Designing an antibody against a Kp4 domain protein

A protein surface that mixes charged and nonpolar groups poses a double problem. A binder must cover the nonpolar parts closely, yet give every charge it shields from water a suitable partner. The site considered here, on a killer toxin Kp4 domain-containing protein, is such a surface, built from helix, strand and loop. The binder is an antibody Fv with heavy and light chains. Structures and binding effects throughout come from prediction, not from experiment.

Target sequence: MVAIATVAGSVFGFFDSCNGSFRCDKGMSISCKGAFNRFNDDTVYNSFTSRTNHDCAAIYRCDGDFPSLTGRQLKDLFAPIYAGQGCTSCGSHAFNGGSCEVTLNFCSNCLDSGNPN

Starting antibody: VH: EVQLQESGPSLVKPSQTLSLTCSVTGDSITDGFWSWIRKFPGNKLEYMGYISVTGRLIYHPSLKSRISITRDTSKNQYYLQLNSVTTEDTATYYCASRFKFVWGAGTTVTVSS VL: DIVLTQSPATLSVTPGDSVSLSCRASQSVLNKLHWYQQKSHESPRLLIKYASQSVSGIPSRFSGSGSGTDFTLSINSVETEDFGMYFCQQSSGDLSTFGGGTKLEIK

Predicted starting complex, target first:
């Protein structure tokens, strides 16, 4: 299922999609791969952690409780956006029963957030 | 286009190690998630495990004590080792790309004396 | 383990009939449910990915629907080459699982 319109506290949860900002374009896949590779393999990350590269943000997000994930695990969750879903620019990969996602999207004032590397 | 091909012995004796090779063309081994799947007599499929793009290993719990999946980037191949086989390990073994949905042709391995 | 239960186990039909095959998951797999056909002595052939997405080279008579736990593969006007085994696969968890299969056979 591709992205659907959601309200806060959505009943549907997160879904795999190739949607993103209208500013997403084909060249962003390089920036986005650089972004998600900035997660450190052995560091454990919390929900609402993002890393940026150029005009792309790589975002780990959950609604509610979240699994402990290392950077290596997060990279394995981002990679299917390009390798399996067929996205060419931006996109999201849902996991943890739909309560979590990783997202690659455009950012204009790109700042890292969440727990440090 | 991604292509996968299994190779290895068709006959293995009980208690020995089953070793199979999957040769991958059309994609780099470090850019994919590479699976081993087997089909038993009676048409039941079992997902044995995979090696991820970052080298993480995910194994079926019933096989964890006996299975090893490895890869060789210079040869663009990945491998299955299954130790201490019994006749219950007789099956057709497939290599597969987890997210591109491409399967090899399969190789039938018989475990018998 | 996410258990996939396929029904019916066997479906006997005449060419030209339209059929539906069921796959039910023991817990939500979102849309990460895929359908395969396997004929004797062949490797599995992907028919539908992500519950309902078409696959290049697959006849349009094959379609998929469902989400969460209940999924259906539909074959409009079965042709003689369609007889064989059909499997569902989930890829929602770290470890993928398969259904037990539905055999589509000629009546």
């Amino acid at each position: 299922m591709v992205a659907i319109a959601t309200v806060a506290g959505s009943v549907f949860g997160f879904f795999d999609s190739c949607n993103g900002s209208f500013r997403c374009d084909k060249g962003m896949s390089i920036s986005c791969k650089g972004a998600f590779n900035r997660f450190n393999d052995d560091t454990v990350y919390n929900s609402f952690t993002s890393r940026t590269n150029h005009d792309c943000a790589a975002i780990y997000r959950c609604d509610g409780d979240f699994p402990s994930l290392t950077g290596r695990q997060l990279k394995d969750l981002f990679a299917p956006i390009y390798a399996g879903q067929g996205c060419t620019s931006c996109g999201s990969h849902a996991f943890n029963g739909g309560s979590c996602e990783v997202t690659l999207n455009f950012c204009s004032n790109c700042l890292d957030s969440g727990n440090p590397n | 286009e991604v292509q996968l091909q299994e190779s290895g012995p068709s006959l293995v004796k009980p208690s020995q190690t089953l070793s199979l090779t999957c040769s991958v063309t059309g994609d780099s081994i470090t850019d994919g998630f590479w699976s081993w799947i087997r089909k038993f007599p009676g048409n039941k499929l079992e997902y044995m495990g995979y090696i991820s793009v970052t080298g993480r290993l995910i194994y079926h719990p019933s096989l964890k004590s006996r299975i090893s999946i490895t890869r060789d980037t210079s040869k663009n191949q990945y491998y299955l080792q299954l130790n201490s086989v019994t006749t219950e390990d007789t099956a057709t073994y497939y290599c597969a790309s987890r997210f591109k949905f491409v399967w090899g042709a399969g190789t039938t391995v018989t475990v018998s004396s | 383990d996410i258990v996939l239960t396929q029904s019916p186990a066997t479906l006997s039909v005449t060419p030209g009939d339209s059929v539906s095959l069921s796959c039910r998951a023991s817990q939500s797999v979102l849309n990460k449910l895929h359908w395969y056909q396997q004929k004797s002595h062949e490797s599995p052939r992907l028919l539908i990915k992500y519950a309902s997405q078409s696959v290049s080279g697959i006849p349009s008579r094959f379609s998929g629907s469902g989400s969460g736990t209940d999924f259906t593969l539909s074959i409009n006007s079965v042709e003689t080459e369609d007889f064989g085994m059909y499997f569902c696969q989930q890829s929602s968890g770290d470890l993928s699982t398969f259904g037990g299969g539905t055999k589509l056979e000629i009546k």

Numbering runs sequentially along each chain. In the starting model, the heavy chain meets a helical stretch of the target. Heavy Ser52 and Thr54 hydrogen-bond to target Asp76, and heavy Arg56 forms a salt bridge with it. Heavy Phe33 and Phe99 cover the region around target Pro80. Light Leu30 rests against a target loop at Gly97 and Gly98, while light Lys32 pairs with target Asp16 and hydrogen-bonds to the backbone of target Ala94. Each variant is made from, and compared with, the best design so far, called the parent sequence.

The first variant combines heavy Arg56Tyr with light Asn31Asp and is expected to be a much weaker binder. Arg56, in CDR-H2, lies against target Arg72 and Gln73 while pairing with Asp76, and tyrosine cannot supply its positive charge. Light Asn31 has no steady contact. The lost salt bridge is a plausible cause, but the variant has no reliable modelled pose and the substitutions are not separated.

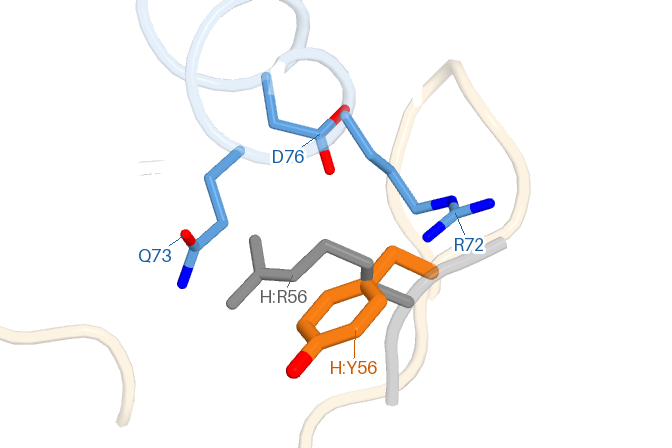
Heavy Arg56Tyr near target Arg72, Gln73 and Asp76, with the old side chain gray, the new one orange and target residues blue, as in all close-ups. Only one of the repeated predictions is pictured each time, with dashes for its possible hydrogen bonds; the discussion ignores those that don't recur across predictions.

Heavy Phe99Tyr is predicted to boost binding. Both rings at this CDR-H3 position pack against target Pro80 and Gly84, whose small, flat surfaces suit an aromatic partner. The added hydroxyl forms no identified hydrogen bond, so the contacts leave the gain unexplained. Tyr99 enters the parent sequence.

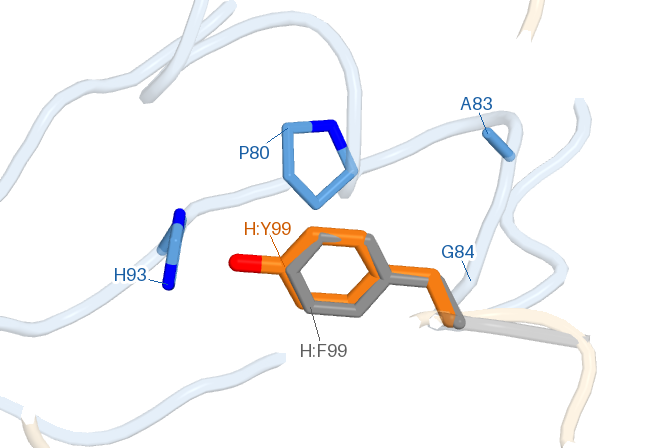
Heavy Phe99Tyr beside target Pro80, Ala83, Gly84 and His93.

Light Leu30Tyr is predicted to be harmful. Leucine, in CDR-L1, touches both target Gly97 and Gly98. Tyrosine keeps Gly97 and hydrogen-bonds to its backbone, but loses Gly98, and a hydrogen bond that the parent makes from light Lys32 to target His93 disappears. A new bond may not repay the disturbance that a large ring causes nearby.

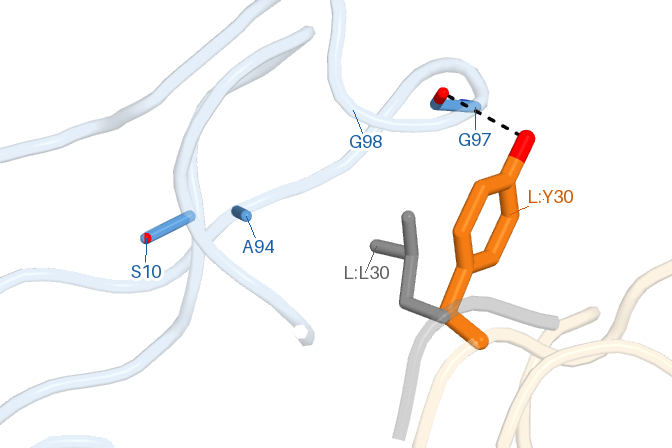
Light Leu30Tyr with target Ser10, Ala94, Gly97 and Gly98.

Heavy Ile58Leu together with light Leu30Gly is predicted to diminish binding sharply. Glycine removes the side chain that covers target Gly97 and Gly98, and it may loosen the loop. Ile58, in CDR-H2, has no steady target contact, so any effect there is probably indirect. No dependable pose emerges to show which matters more.

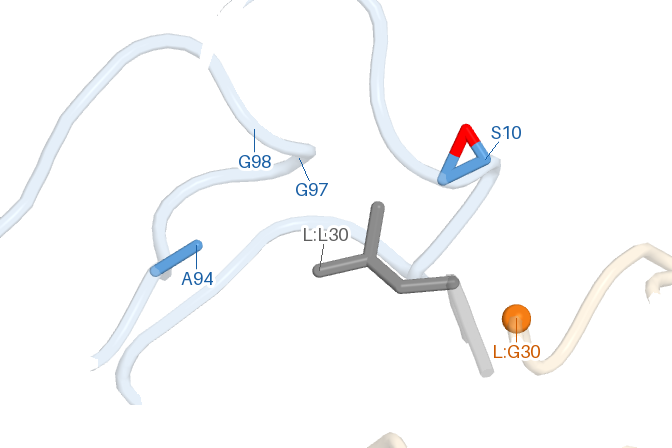
Light Leu30Gly with target Ser10, Ala94, Gly97 and Gly98.

With heavy Thr54Asp and Tyr99His, the antibody is expected to be a far weaker binder. Thr54 packs against target Arg72, Lys75 and Asp76, makes backbone hydrogen bonds with Arg72 and Asp76, and adds a further bond to Asp76. Aspartate would bring a negative charge up to that acid, while histidine offers target Pro80 a smaller, more polar ring. Either could explain why the model finds no settled pose.

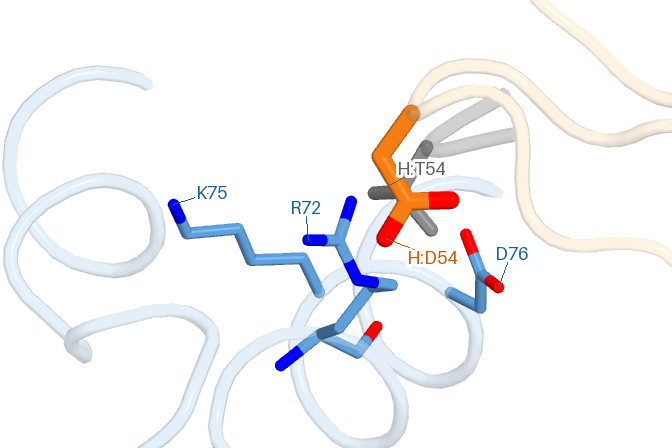
Heavy Thr54Asp, laid onto the parent's pose, near target Arg72, Lys75 and Asp76.

Heavy Tyr99Glu paired with light Asn31Ser is predicted to be very harmful, leaving the pose uncertain. Glutamate replaces the ring on target Pro80 and Gly84 with a charge that neither can balance. Light Asn31 only grazes target Asp16 in the parent, so position 99 is the likelier cause.

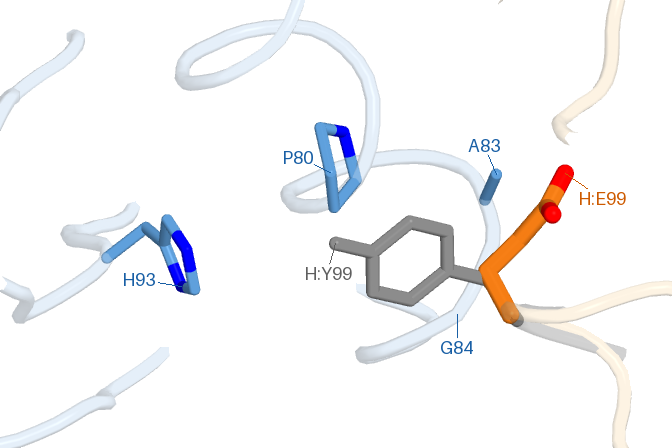
Heavy Tyr99Glu beside target Pro80, Ala83, Gly84 and His93.

Combining heavy Phe33Arg with Tyr99Phe is predicted to diminish binding greatly. Phe33, in CDR-H1, lies across target Asp76, Ala79 and Pro80. Arginine might seem a natural partner for Asp76, but it would also put charge against alanine and proline. The variant has no reliable pose, whereas the starting antibody has one with Phe99, which suggests that losing the ring at 33 is costly.

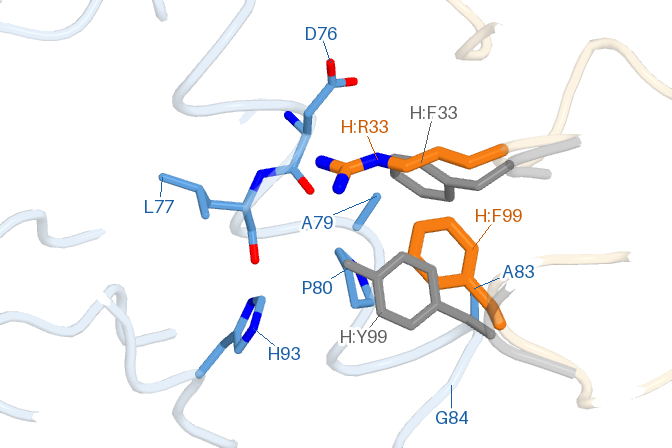
Heavy Tyr99Phe and Phe33Arg, laid onto the parent's pose, with target Asp76, Leu77, Ala79, Pro80, Ala83, Gly84 and His93.

A variant carrying heavy Val53Thr and Tyr99Phe is expected to be a much weaker binder, with no well-defined pose. Val53, in CDR-H2, makes only glancing contact with target Asp76 and Ala79. Threonine keeps its shape but swaps a methyl for a hydroxyl, which might upset the neighboring hydrogen bonds. The return to Phe99 also gives up an earlier gain, but the contacts do not account for so large a loss.

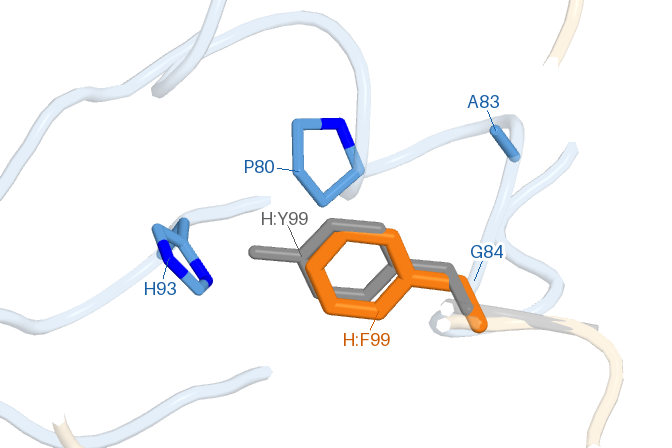
Heavy Tyr99Phe beside target Pro80, Ala83, Gly84 and His93.

Heavy Phe33Leu with Arg56Asn is predicted to be severely harmful. Leucine offers less flat surface to target Ala79 and Pro80, and asparagine is too short and uncharged to reproduce the salt bridge to target Asp76. Both changes affect the hold on the helix, and without a trustworthy pose their shares cannot be judged.

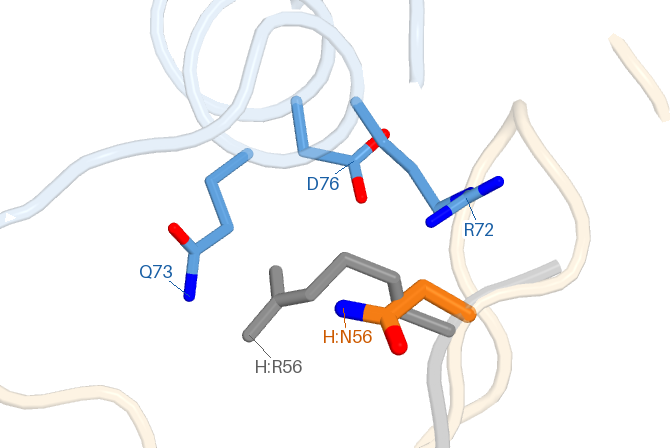
Heavy Arg56Asn near target Arg72, Gln73 and Asp76.

Heavy Tyr99Phe with light Leu30Gly is expected to be a weaker binder. The antibody shifts on the target: Phe99 keeps Pro80 but loses Gly84, Gly30 makes no steady contact, and light Lys32 loses its bond to target His93. Because a pose survives here, Gly30 alone may not explain the larger loss seen when it accompanies heavy Ile58Leu.

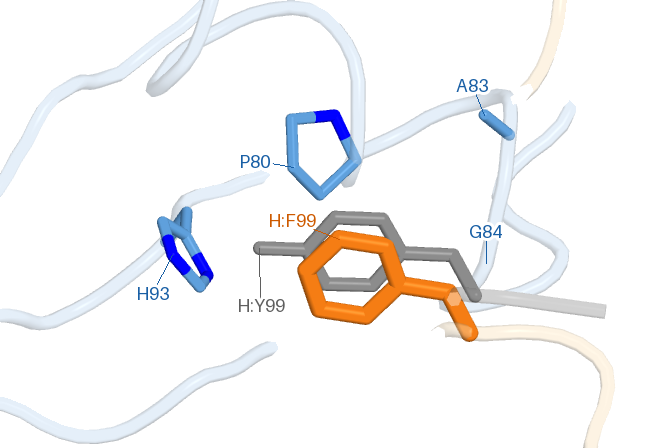
Heavy Tyr99Phe with target Pro80, Ala83, Gly84 and His93.

Light Asn31Asp by itself is predicted to be harmless, with binding about unchanged. The asparagine brushes target Asp16, and the aspartate places a like charge close by. Water, or the adjacent light Lys32, may soften the repulsion. This result points toward heavy Arg56Tyr as the main problem in the first variant. The parent sequence keeps Asn31.

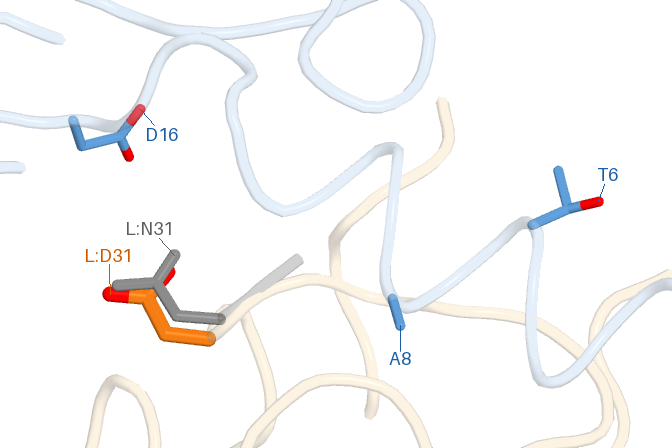
Light Asn31Asp near target Thr6, Ala8 and Asp16.

Heavy Ser52Arg plus Thr54Tyr is predicted to diminish binding drastically, and no credible pose results. Both original residues are small and hydrogen-bond to target Asp76, with Thr54 also fitting against Arg72 and Lys75. The bulky replacements probably cannot sit so close to the helix, even though arginine's charge complements the aspartate.

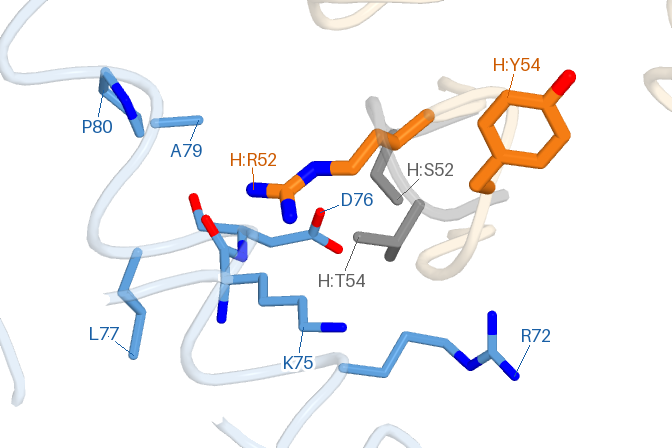
Heavy Thr54Tyr and Ser52Arg, laid onto the parent's pose, with target Arg72, Lys75, Asp76, Leu77, Ala79 and Pro80.

Light Leu30Thr with light Tyr50Gly is predicted to be helpful. Residue 30 trades target Gly97 and Gly98 for packing against target Phe15. Tyr50, in CDR-L2, only skims target Asp16 and Gly84, and the glycine has no steady contact. Meanwhile light Lys49, a framework residue, gains a hydrogen bond to the Gly84 backbone. Removing the ring may give the lysine room, although neither substitution is tested alone. Both join the parent sequence.

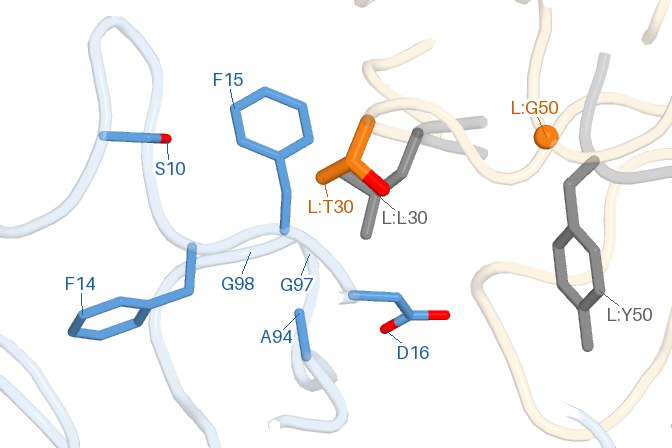
Light Leu30Thr and Tyr50Gly with target Ser10, Phe14, Phe15, Asp16, Ala94, Gly97 and Gly98.

Heavy Arg56Pro is expected to make a far weaker binder. Proline has neither the charge to pair with target Asp76 nor the length of the arginine that lies along Arg72 and Gln73, and it constrains the backbone. The model cannot place this variant with confidence.

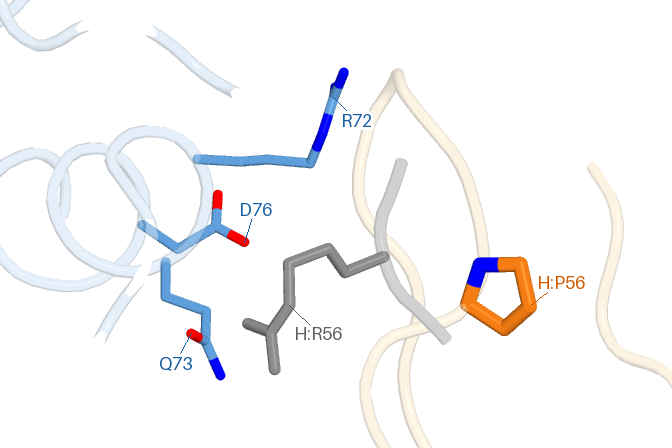
Heavy Arg56Pro, laid onto the parent's pose, near target Arg72, Gln73 and Asp76.

Heavy Arg56Leu is predicted to be very harmful. Leucine still packs against target Arg72 and Gln73, but the salt bridge to Asp76 is gone. Since packing is retained in a single substitution, this is good evidence that the charge pair is what makes arginine valuable here.

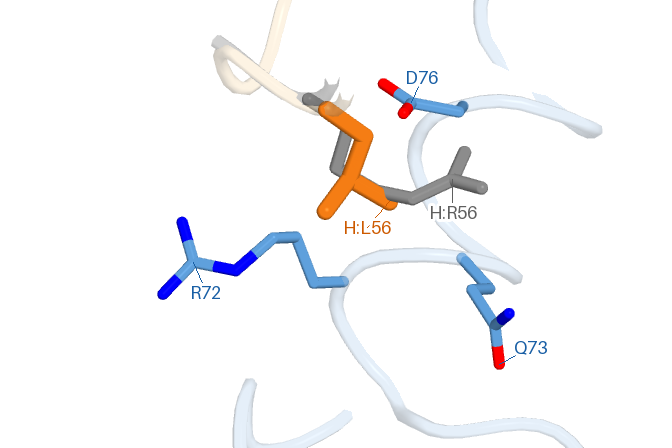
Heavy Arg56Leu near target Arg72, Gln73 and Asp76.

Heavy Val53Pro combined with light Asn31Asp is expected to be a stronger binder. Proline touches target Asp76 and Ala79 as lightly as valine does. Light residue 31 loses the contact with target Phe15 that it makes in this parent, and light Lys32 loses its bond to His93, so the contacts do not explain the gain. Proline may stiffen CDR-H2 in a useful shape. Asp31 is neutral in an earlier parent, which favors that reading without proving it. Both substitutions are carried forward.

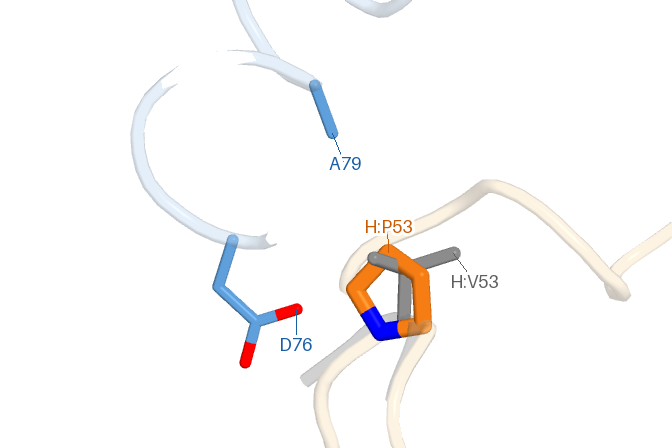
Heavy Val53Pro next to target Asp76 and Ala79.

Heavy Pro53Thr with Tyr99Ser is predicted to diminish binding steeply, with no stable placement on the target. Serine removes the ring that covers target Pro80, and threonine gives up proline's rigidity beside target Asp76 and Ala79. A hydroxyl at 99 appears unable to stand in for tyrosine, though the change at 53 may share the blame.

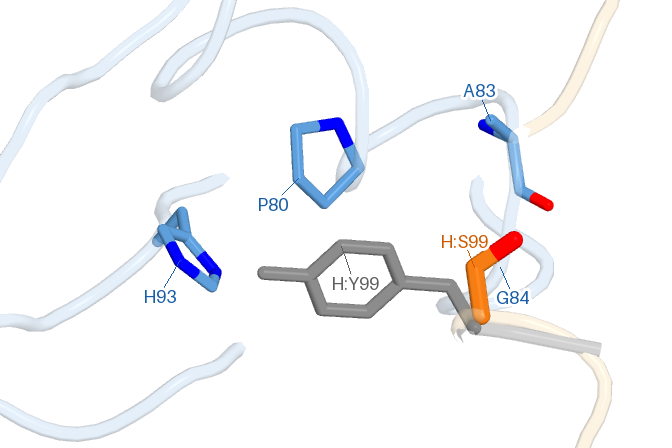
Heavy Tyr99Ser, laid onto the parent's pose, with target Pro80, Ala83, Gly84 and His93.

Heavy Arg56Phe with light Thr30Ser is expected to be a much weaker binder, and its pose is unresolved. Serine drops a methyl from a residue that touches target Gly97 in this parent. Phenylalanine removes the salt bridge to target Asp76, the more probable cause given the single substitutions at 56.

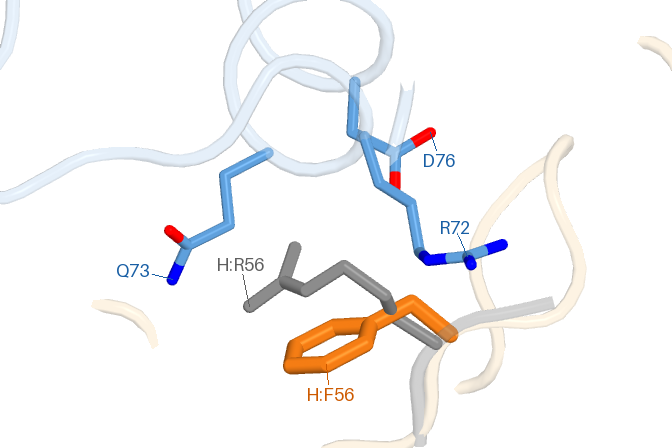
Heavy Arg56Phe near target Arg72, Gln73 and Asp76.

The best design overall carries heavy Val53Pro and Phe99Tyr with light Leu30Thr, Asn31Asp and Tyr50Gly. It is expected to be a far stronger binder than the starting antibody, and its interface is modelled with confidence.

Final antibody: VH: EVQLQESGPSLVKPSQTLSLTCSVTGDSITDGFWSWIRKFPGNKLEYMGYISPTGRLIYHPSLKSRISITRDTSKNQYYLQLNSVTTEDTATYYCASRYKFVWGAGTTVTVSS VL: DIVLTQSPATLSVTPGDSVSLSCRASQSVTDKLHWYQQKSHESPRLLIKGASQSVSGIPSRFSGSGSGTDFTLSINSVETEDFGMYFCQQSSGDLSTFGGGTKLEIK

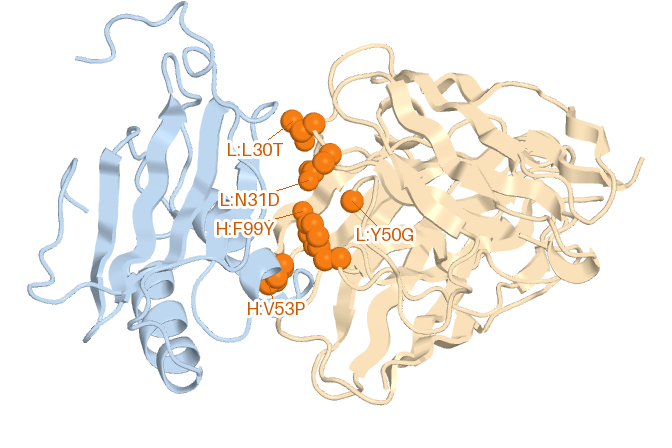
The whole final complex, with the target pale blue, the antibody pale orange and side chains that differ from the start as orange spheres.

The predictions favor a binder organized around target Asp76, with arginine at heavy 56 for the salt bridge and small hydroxyl residues at heavy 52 and 54 for hydrogen bonds. The evidence is firmest for the arginine, since the other two are changed only in pairs. Between them, heavy 53 does best as proline. The nonpolar patch around target Ala79 and Pro80 appears to want aromatic rings, phenylalanine at heavy 33 and tyrosine at heavy 99, with heavy Lys100 packing on nearby target Ala83.

On the light chain, the favored design keeps Lys32 against target Asp16 and the Ala94 backbone, and brings Lys49 to the Gly84 backbone. It pairs a compact threonine at 30, resting on target Gly97, with glycine at 50, and it tolerates aspartate at 31. The predictions argue against an uncharged residue at heavy 56 and tyrosine at light 30. Less directly, they also disfavor bulk or negative charge at the hydrogen-bonding positions beside target Asp76, threonine at heavy 53, glycine at light 30, and small or charged replacements for the rings over target Pro80.